Target, an SGNH hydrolase-type esterase domain-containing protein from Actinomycetota: MVGDELIAGVGDAKGLGWVGRVVARTRFPGTAMVFPLAIPGETTTAMSQRWDLESAKRFHPDPESDNRLVIALGRHDLDAGLSVARSRLNLANVLDVAEQRRLPVFVVGPPPGRPEDSDRLAELSGAFADVANRRRVPYVDTFTPLVTHEQWLADLATGVGGYPGQAGYGLMAWLVLHTGWHAWLGLPDDVT

Starting design, a 63-residue minibinder: MKKNKLTKREKSVFDFFMSFLGGLTKKQKRKIVREALEFLNDIFGDVDVSDKMVDNMMEEVEQ

This is the structural model for those sequences.
Amino acid sequence: MVGDELIAGVGDAKGLGWVGRVVARTRFPGTAMVFPLAIPGETTTAMSQRWDLESAKRFHPDPESDNRLVIALGRHDLDAGLSVARSRLNLANVLDVAEQRRLPVFVVGPPPGRPEDSDRLAELSGAFADVANRRRVPYVDTFTPLVTHEQWLADLATGVGGYPGQAGYGLMAWLVLHTGWHAWLGLPDDVT
Amino acid sequence: MKKNKLTKREKSVFDFFMSFLGGLTKKQKRKIVREALEFLNDIFGDVDVSDKMVDNMMEEVEQ
């Protein structure tokens, strides 16, 4: 997994974040290894420069192994002053390279943050969805369902540094699990 | 002892989880209701995840 500090679960007292909760609910058919390659403040520019080499260092070298990429970032593009057009192009370039290598990709969008950023973040989330959908890459919209949700807003209001807590990360995990995660892995949703 | 009712906050989160139930069989909905209760208990620590609680929540969902 490649992304910003949210994939590390910053703000979660249990240290699970949404990644830990998604993995805990995934019945992998064998041994699975998950490497959250979180960089605080990661932008799509910075991610586009490191994802290939850093993810490759974690992939299993056996050509029969099932290596996959999860991308989860975007909010820090606003703080870095990136245009939506630049952010769109950065993600598109990563997805195109991944497709050429037959590397399956799953994209988790940026959740809501500060209210003053909501319009710009909504536009960015829509751009990421469009880039992913045109390439038949799964995209989880974490912005639209959460932007007005009482528990998400309460977590951000009480969280240190404006990060979500256990409940907010739980909402994100639920969105991931029920927006194509199992299908992307080739697993049944009804796992016994 | 886990409580048999959801708090106001827990209900708000549960209702969010249930917004994805369209087009599912009763068996699939019951599985998702159990998963939702388990998520709520992981988050809040005071949620009953018994079969009785699942049955109670299934009655609400089916209305």
């Amino acid at each position: 997994m490649v992304g910003d500090e949210l994939i590390a679960g910053v703000g979660d007292a249990k240290g699970l974040g949404w990644v830990g909760r998604v993995v805990a609910r995934t019945r992998f058919p064998g041994t699975a290894m998950v490497f959250p390659l979180a960089i605080p403040g990661e932008t799509t520019t910075a991610m586009s420069q490191r994802w290939d080499l850093e993810s490759a260092k974690r992939f299993h070298p056996d050509p029969e192994s099932d290596n996959r990429l999860v991308i989860a970032l975007g909010r820090h593009d606003l703080d870095a002053g990136l245009s939506v057009a630049r952010s769109r192009l950065n993600l598109a370039n990563v997805l195109d390279v991944a497709e050429q290598r037959r590397l399956p990709v799953f994209v988790v969008g940026p959740p809501p943050g500060r209210p003053e950023d909501s319009d710009r973040l909504a536009e960015l989330s829509g751009a990421f969805a469009d880039v992913a959908n045109r390439r038949r890459v799964p995209y989880v919209d974490t912005f639209t369902p959460l932007v007005t949700h009482e528990q998400w807003l309460a977590d951000l209001a009480t969280g240190v540094g404006g990060y979500p807590g256990q409940a907010g990360y739980g909402l994100m995990a639920w969105l991931v699990l029920h927006t194509g995660w199992h299908a992307w892995l080739g697993l049944p949703d009804d796992v016994t | 002892m886990k409580k048999n009712k959801l708090t106001k906050r827990e209900k708000s989160v549960f209702d969010f989880f249930m917004s994805f139930l369209g087009g599912l069989t009763k068996k699939q909905k019951r599985k998702i209701v159990r998963e939702a209760l388990e998520f709520l208990n992981d988050i809040f620590g005071d949620v009953d995840v018994s079969d009785k609680m699942v049955d109670n929540m299934m009655e609400e969902v089916e209305q």

The target site has a hydrophobic centre around Leu171, Trp174 and Leu175. His149, Glu150 and Gln151 line one edge, and the basic Lys14, Arg21 and Arg25 line another. Two binder helices lie across this surface.

All structures here, and all verdicts on whether binding rises, falls or holds, are computed rather than measured. Each trial makes replacements in the baseline, the best binder so far.

## Trial 1

Problem: The replacements are p.Arg9Glu, p.Ile32Leu, p.Ile43Glu and p.Phe44Tyr. Binder Arg9 and Phe44 only graze the target, while Ile32 meets target Trp174 and Ile43 meets target Gln166 and Ala167. Might this variant be expected to bind more poorly?

Solution: No; it is predicted to bind better and becomes the baseline. Glu43 forms a salt bridge with target Arg21 and hydrogen-bonds to target Gln166. Leu32 adds target His178 and Val191, and Glu9 and Tyr44 pack more closely. An acid plausibly suits the basic edge, though no replacement is tested alone.

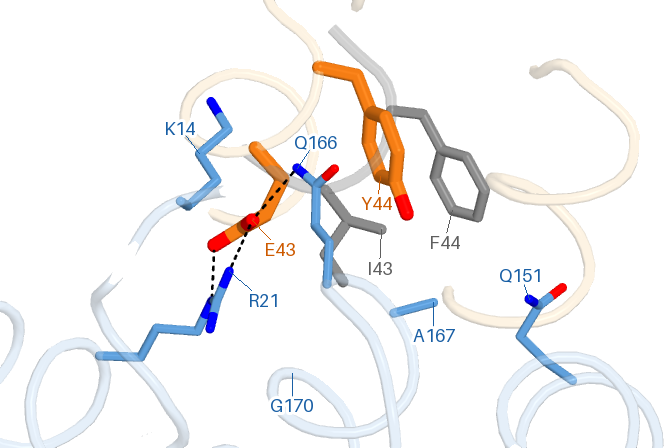
Binder p.Ile43Glu and p.Phe44Tyr, with old side chains gray and new ones orange, beside target Lys14, Arg21 and Gln166 in blue. Throughout, dashed lines are the polar contacts of just the one model drawn; the description keeps to bonds found in a majority of the models.

## Trial 2

Problem: Binder Val13 touches target Leu171, and Phe16 nestles among target Pro145, Leu146, His149, Leu171 and Leu175. Could p.Val13Phe with p.Phe16Ser weaken the interaction?

Solution: Yes, weakening is predicted, so the baseline stays. Phe13 adds target Ala167, and Ser16 hydrogen-bonds to target His149 and Gln151. These gains probably cannot repay the removal of a ring from a largely hydrophobic patch.

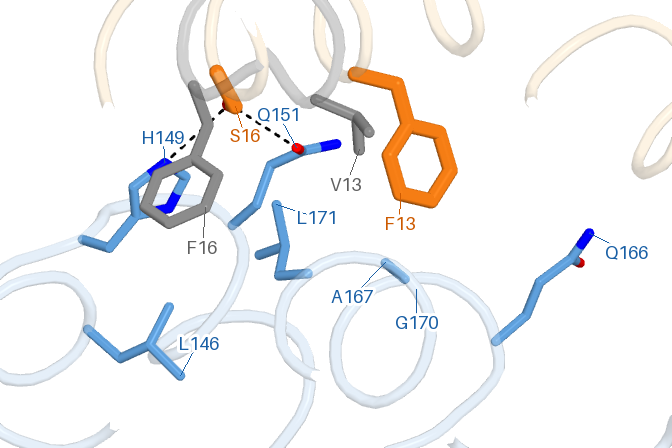
Binder p.Phe16Ser and p.Val13Phe with target His149, Gln151, Ala167 and Leu171.

## Trial 3

Problem: Binder Lys3, in a loop, has no lasting target contact, and Val13, in the first helix, touches target Leu171. Would p.Lys3Arg with p.Val13Leu make a stronger or a weaker candidate?

Solution: Stronger, by prediction, and both are kept. Leu13 spans target Gln151, Ala167 and Leu171, while Arg3 finds no steady partner. Leucine's longer reach is the likelier explanation.

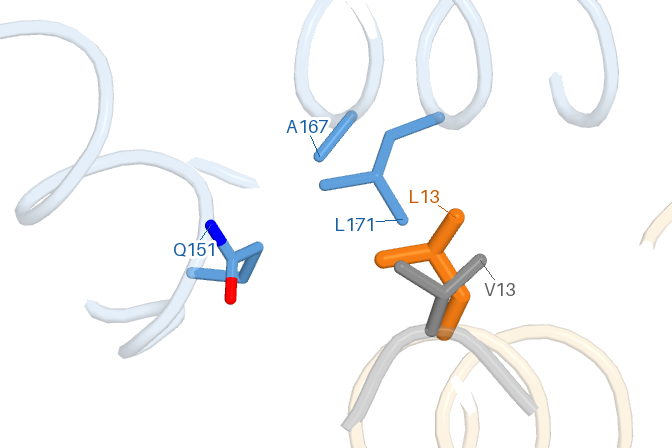
Binder p.Val13Leu with target Gln151, Ala167 and Leu171.

## Trial 4

Problem: Binder Leu13 covers target Gln151, Ala167 and Leu171, and Tyr44 rests on target Gln166. Might p.Leu13Val with p.Tyr44Phe give poorer binding?

Solution: Yes, poorer binding is expected, and neither is kept. Phe44 still meets target Gln166, but Val13 retains only target Leu171, suggesting that the shorter side chain underfills its space.

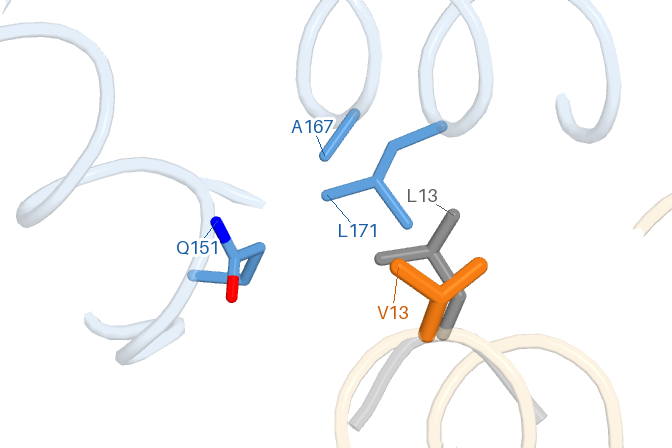
Binder p.Leu13Val with target Gln151, Ala167 and Leu171.

## Trial 5

Problem: In the binder's second helix, Phe39 lies against target Arg25, Gly170 and Trp174, and Glu43 bonds with target Lys14, Arg21 and Gln166. Could p.Phe39Ile with p.Glu43Ala weaken the interaction?

Solution: Yes, the predicted loss is large, and the baseline stands. The variant cannot be placed reliably on the target, so its contacts are unknown. Removing a broad ring and a salt bridge together may leave this helix unanchored.

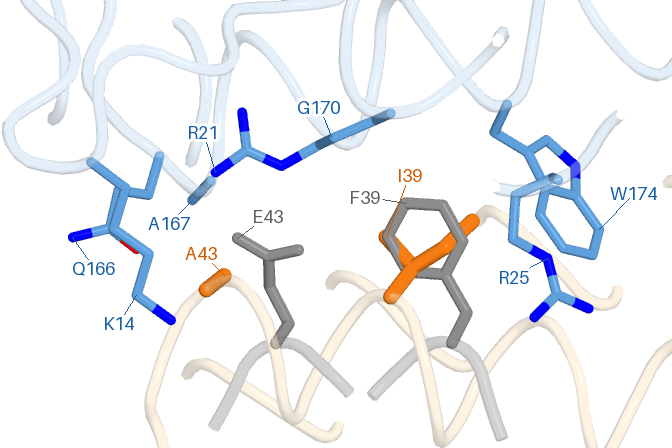
Binder p.Phe39Ile and p.Glu43Ala with target Arg21, Arg25, Gln166 and Trp174.

## Trial 6

Problem: Binder Ser12 brushes target His149 and Gln151, while Glu35 touches target Trp174 and hydrogen-bonds to target His178. Would p.Ser12Leu with p.Glu35Leu make a stronger or a weaker candidate?

Solution: Stronger, as modelled, and both carry forward. Leu12 lies against target Glu150 and Gln151, Leu35 meets target Asp190, and binder Lys8 gains a salt bridge to target Glu150. Added packing may help, as may removing a negative charge near target Asp190.

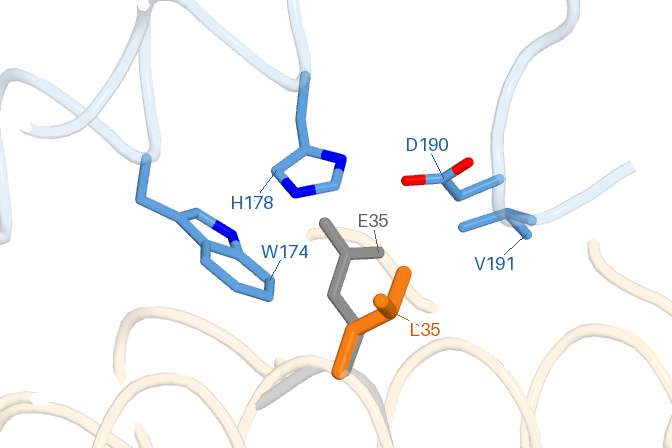
Binder p.Glu35Leu with target Trp174, His178 and Asp190.

## Trial 7

Problem: Binder Leu12 contacts target Glu150 and Gln151, and Tyr44 contacts target Gln166. Might a variant with p.Leu12Val and p.Tyr44Phe bind more poorly?

Solution: Yes, that is the prediction, so the baseline holds. Val12 reaches only target Glu150, Phe44 scarcely meets target Gln166, and binder Lys8 loses its salt bridge. The smaller side chains seem to fall short of these polar neighbours.

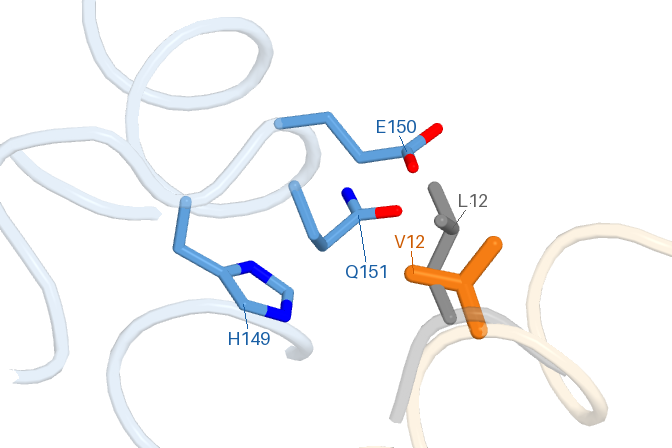
Binder p.Leu12Val with target His149, Glu150 and Gln151.

## Trial 8

Problem: Binder Thr25 and Val47 sit in loops without persistent target contacts. Could p.Thr25Asn with p.Val47Ile weaken the interaction?

Solution: Unlikely; they are predicted to strengthen it and join the baseline. Neither new residue engages the target. Binder Phe39 gains target Ala173, but the contacts offer no clear explanation.

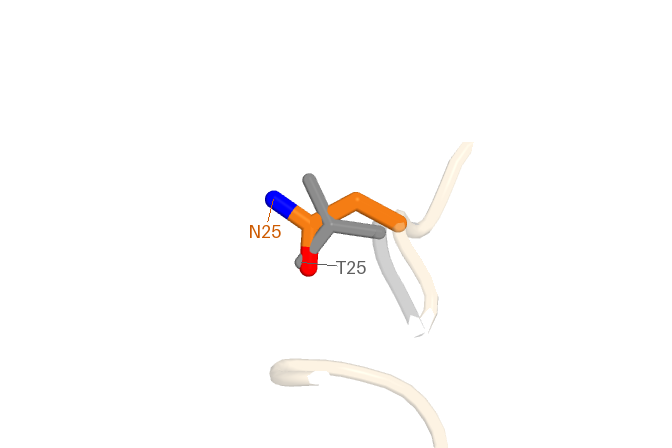
Binder p.Thr25Asn, with no target residue near enough to draw.

## Trial 9

Problem: Binder Leu12 touches target Glu150 and Gln151, and Glu43 bonds with target Lys14, Arg21 and Gln166. Would p.Leu12Lys with p.Glu43Ile make a stronger or a weaker candidate?

Solution: Weaker, by prediction, and both are dropped. Lys12 forms a salt bridge to target Glu150, but binder Lys8 loses its own. Ile43 gives up the salt bridge to target Arg21 and the hydrogen bonds to target Gln166. One charge pair is merely exchanged while another disappears, which may explain the decline.

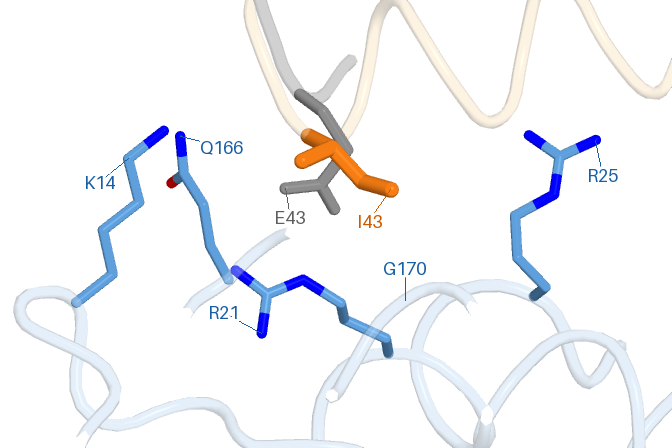
Binder p.Glu43Ile with target Lys14, Arg21 and Gln166.

## Trial 10

Problem: Binder Leu32 sits against target Trp174 and Val191, and Leu35 against target Asp190. Might p.Leu32Thr with p.Leu35Glu give poorer binding?

Solution: Yes, poorer binding is expected, leaving the baseline unchanged. Thr32 keeps only target Trp174, while Glu35 touches that ring and hydrogen-bonds to target His178. Binder Leu24, Gln28 and Lys31 also lose contacts with the target's tail, so looser packing there is a plausible cause.

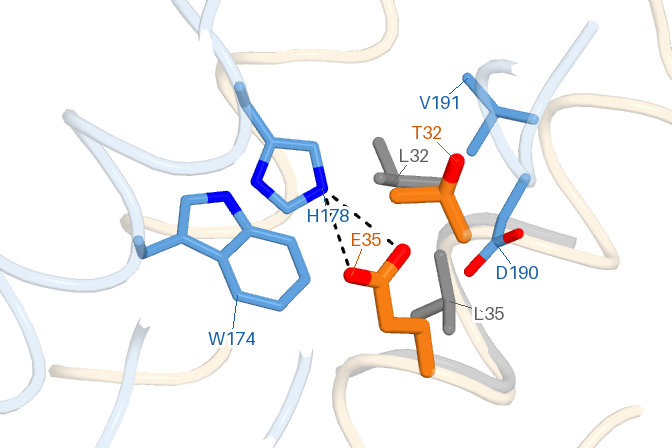
Binder p.Leu35Glu and p.Leu32Thr with target Trp174, His178, Asp190 and Val191.

## Trial 11

Problem: Binder Leu12 meets target Glu150 and Gln151, Lys31 meets target Val191, and Glu43 pairs with target Arg21. Could p.Leu12Met, p.Lys31Gln and p.Glu43Tyr weaken the interaction?

Solution: Yes, severe weakening is predicted, and none is kept. No dependable binding arrangement emerges from which to read contacts. A bulky, neutral tyrosine may suit the basic edge poorly, but the other replacements could contribute.

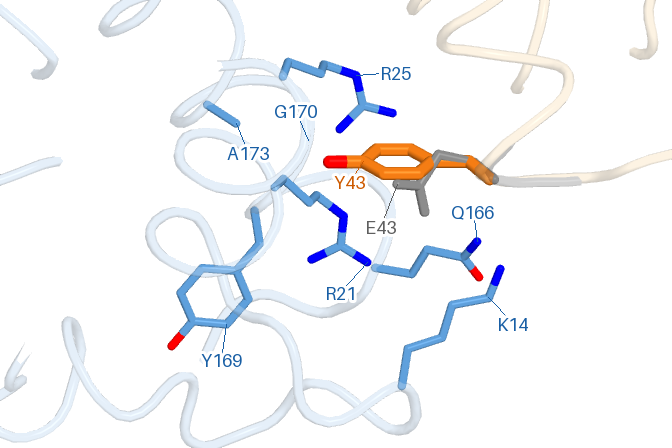
Binder p.Glu43Tyr, laid onto the baseline's pose, with target Lys14, Arg21, Arg25 and Gln166.

## Trial 12

Problem: Binder Leu13 spans target Gln151, Ala167 and Leu171, while Leu35, Glu43 and Tyr44 engage target Asp190, Arg21 and Gln166 respectively. Would p.Leu13Val, p.Leu35Glu, p.Glu43Ile and p.Tyr44Phe make a stronger or a weaker candidate?

Solution: Far weaker, as computed, so the baseline remains. Val13 keeps only target Leu171, Ile43 has no salt bridge, and Phe44 shifts to target Ala167. Glu35 regains target Trp174 and His178 but brings its negative charge close to target Asp190. Lost contacts and repulsion probably add up.

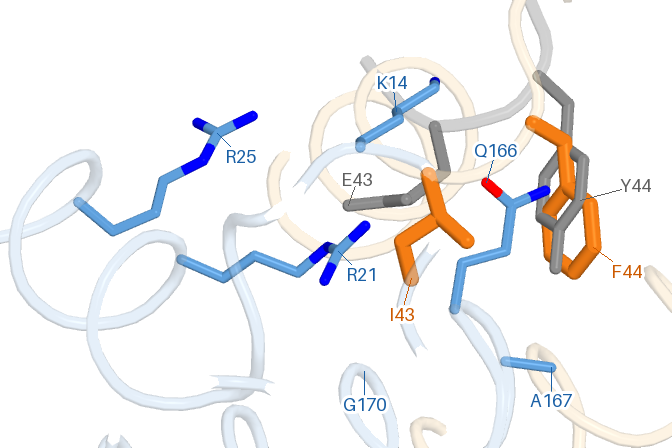
Binder p.Glu43Ile and p.Tyr44Phe with target Arg21, Gln166 and Ala167.

## Trial 13

Problem: Binder Lys31 and Leu32 both touch target Val191, and Leu32 also touches target Trp174. Might a variant with p.Lys31Gln and p.Leu32Lys bind more poorly?

Solution: Yes, it is expected to, and it is set aside. Gln31 hydrogen-bonds to the backbone of target Asp190, and Lys32 to target His178. Both leave target Val191, as do binder Leu24 and Gln28. The new polar bonds apparently fail to replace the hydrophobic packing.

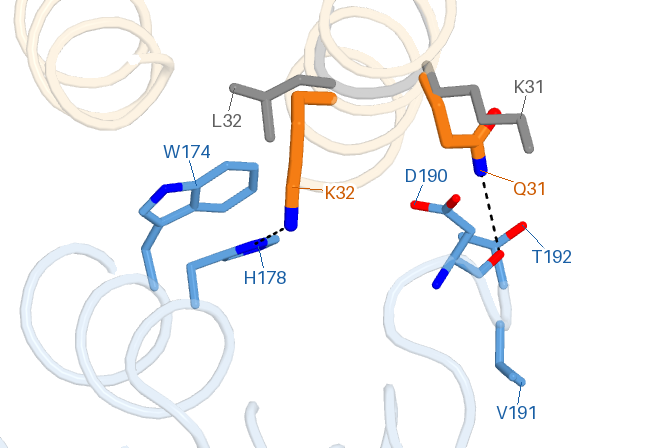
Binder p.Leu32Lys and p.Lys31Gln with target Trp174, His178, Asp190 and Val191.

## Trial 14

Problem: Binder Lys11, Met18 and Leu21, in the first helix, make no sustained target contact. Could p.Lys11Gln, p.Met18Ala and p.Leu21Ala weaken the interaction?

Solution: Unlikely; stronger binding is predicted, and this becomes the baseline. The new residues also lack target partners, but binder Phe16 gains target Trp174 and Phe17 gains target Leu171, while binder Ala36 loses target Trp174. Alanine favors helices and might help seat the rings, though the cause is uncertain.

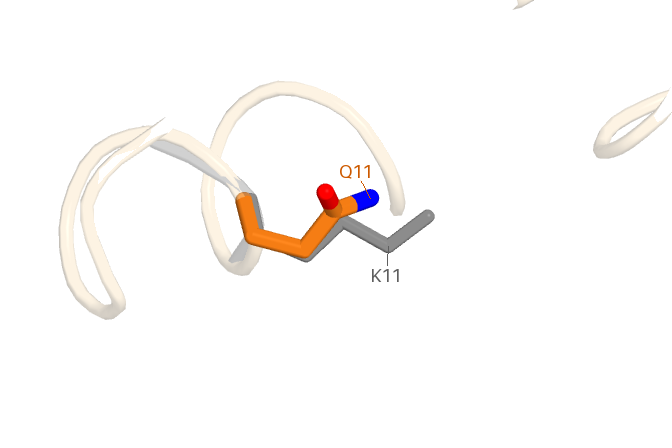
Binder p.Lys11Gln, with no target residue close enough to show.

## Trial 15

Problem: Binder Phe20 rests on target Trp174, Leu175 and His178, Gln28 on target Val191 and Thr192, and Leu32 on target Trp174 and Val191. Would p.Phe20Tyr, p.Gln28Val and p.Leu32Ile make a stronger or a weaker candidate?

Solution: Weaker, by prediction, so none carries forward. Tyr20 keeps the same partners, but Val28 and Ile32 hold only target Val191, and binder Phe16 leaves target Trp174. Thinner packing around that tryptophan and the target's tail may be responsible.

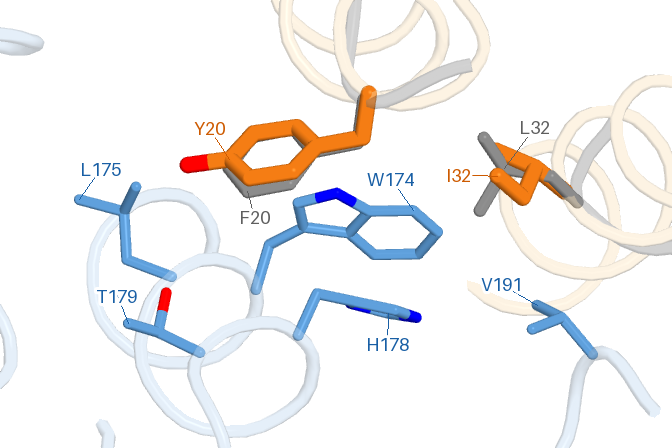
Binder p.Phe20Tyr and p.Leu32Ile with target Trp174, Leu175, His178 and Val191.

## Trial 16

Problem: Binder Leu12 and Leu13 together cover target Glu150, Gln151, Ala167 and Leu171, and Glu43 pairs with target Arg21. Might p.Leu12Met, p.Leu13Val and p.Glu43Ile give poorer binding?

Solution: Yes, much poorer binding is expected, and the baseline stays. Met12 touches only target Glu150, Val13 only target Gln151, and Ile43 target Gln166 and Ala167. The salt bridges from binder positions 8 and 43 vanish, probably compounding the reduced packing.

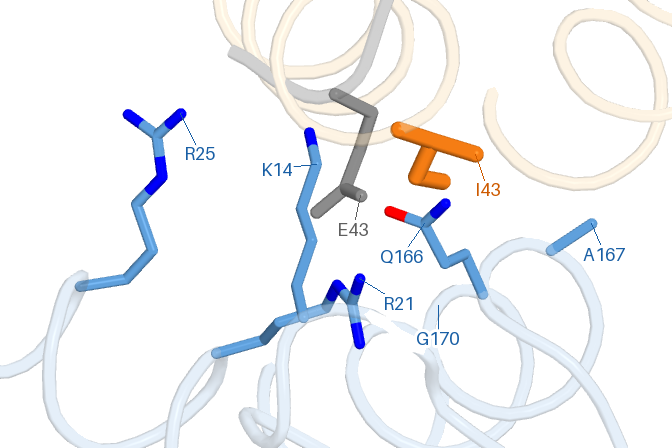
Binder p.Glu43Ile with target Arg21, Gln166 and Ala167.

## Trial 17

Problem: Binder Leu13 meets target Gln151, Ala167 and Leu171; Phe17 meets target Leu171 and Trp174; and Phe20 meets target Trp174, Leu175 and His178. Could p.Leu13Ala, p.Phe17Tyr and p.Phe20Leu weaken the interaction?

Solution: Yes, a large loss is predicted, and all are discarded. Tyr17 preserves its contacts, but Ala13 hardly reaches target Leu171 and Leu20 loses target His178. The two smaller side chains likely leave the hydrophobic centre poorly covered.

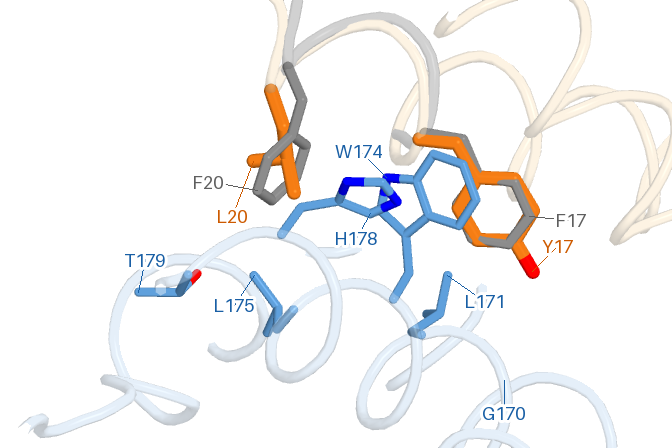
Binder p.Phe17Tyr and p.Phe20Leu with target Leu171, Trp174, Leu175 and His178.

## What the target wants

The best design overall comes from trial 14 and is predicted to bind far better than the starting design. It carries the replacements from trials 1, 3, 6, 8 and 14.

Final sequence: MKRNKLTKEEQLLFDFFASFAGGLNKKQKRKLVRLALEFLNDEYGDIDVSDKMVDNMMEEVEQ

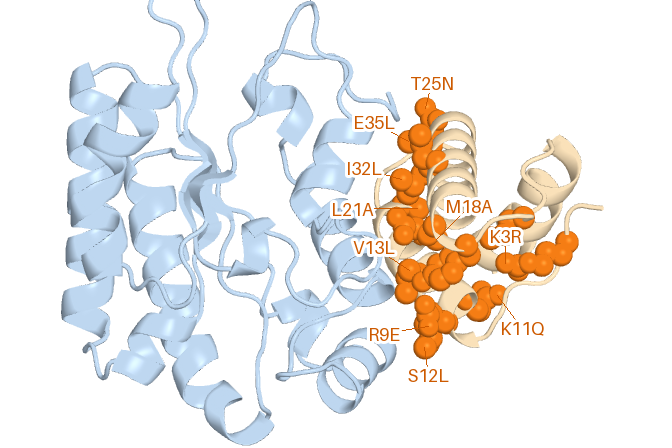
The whole final complex, with the target pale blue, the binder pale orange and side chains that differ from the start as orange spheres.

The predictions favor large hydrophobic side chains over the target's Leu171, Trp174 and Leu175, supplied by binder Phe16, Phe17, Phe20 and Phe39 with leucines at 13 and 32. Binder Leu32 also helps hold target Val191, and a neutral Leu35 appears to suit the surface beside target Asp190.

At the edges, they favor matched charges and sufficient reach. Binder Glu43 and Asp42 pair with target Arg21 and Arg25, binder Lys8 and Leu12 engage target Glu150, and binder Tyr44 rests on target Gln166.

The predictions argue against shrinking binder positions 12, 13, 16, 20 or 39, putting a polar or beta-branched residue at 32, restoring the acid at 35, or removing the acid at 43. Because every trial combines replacements, each of these single-position preferences remains an inference.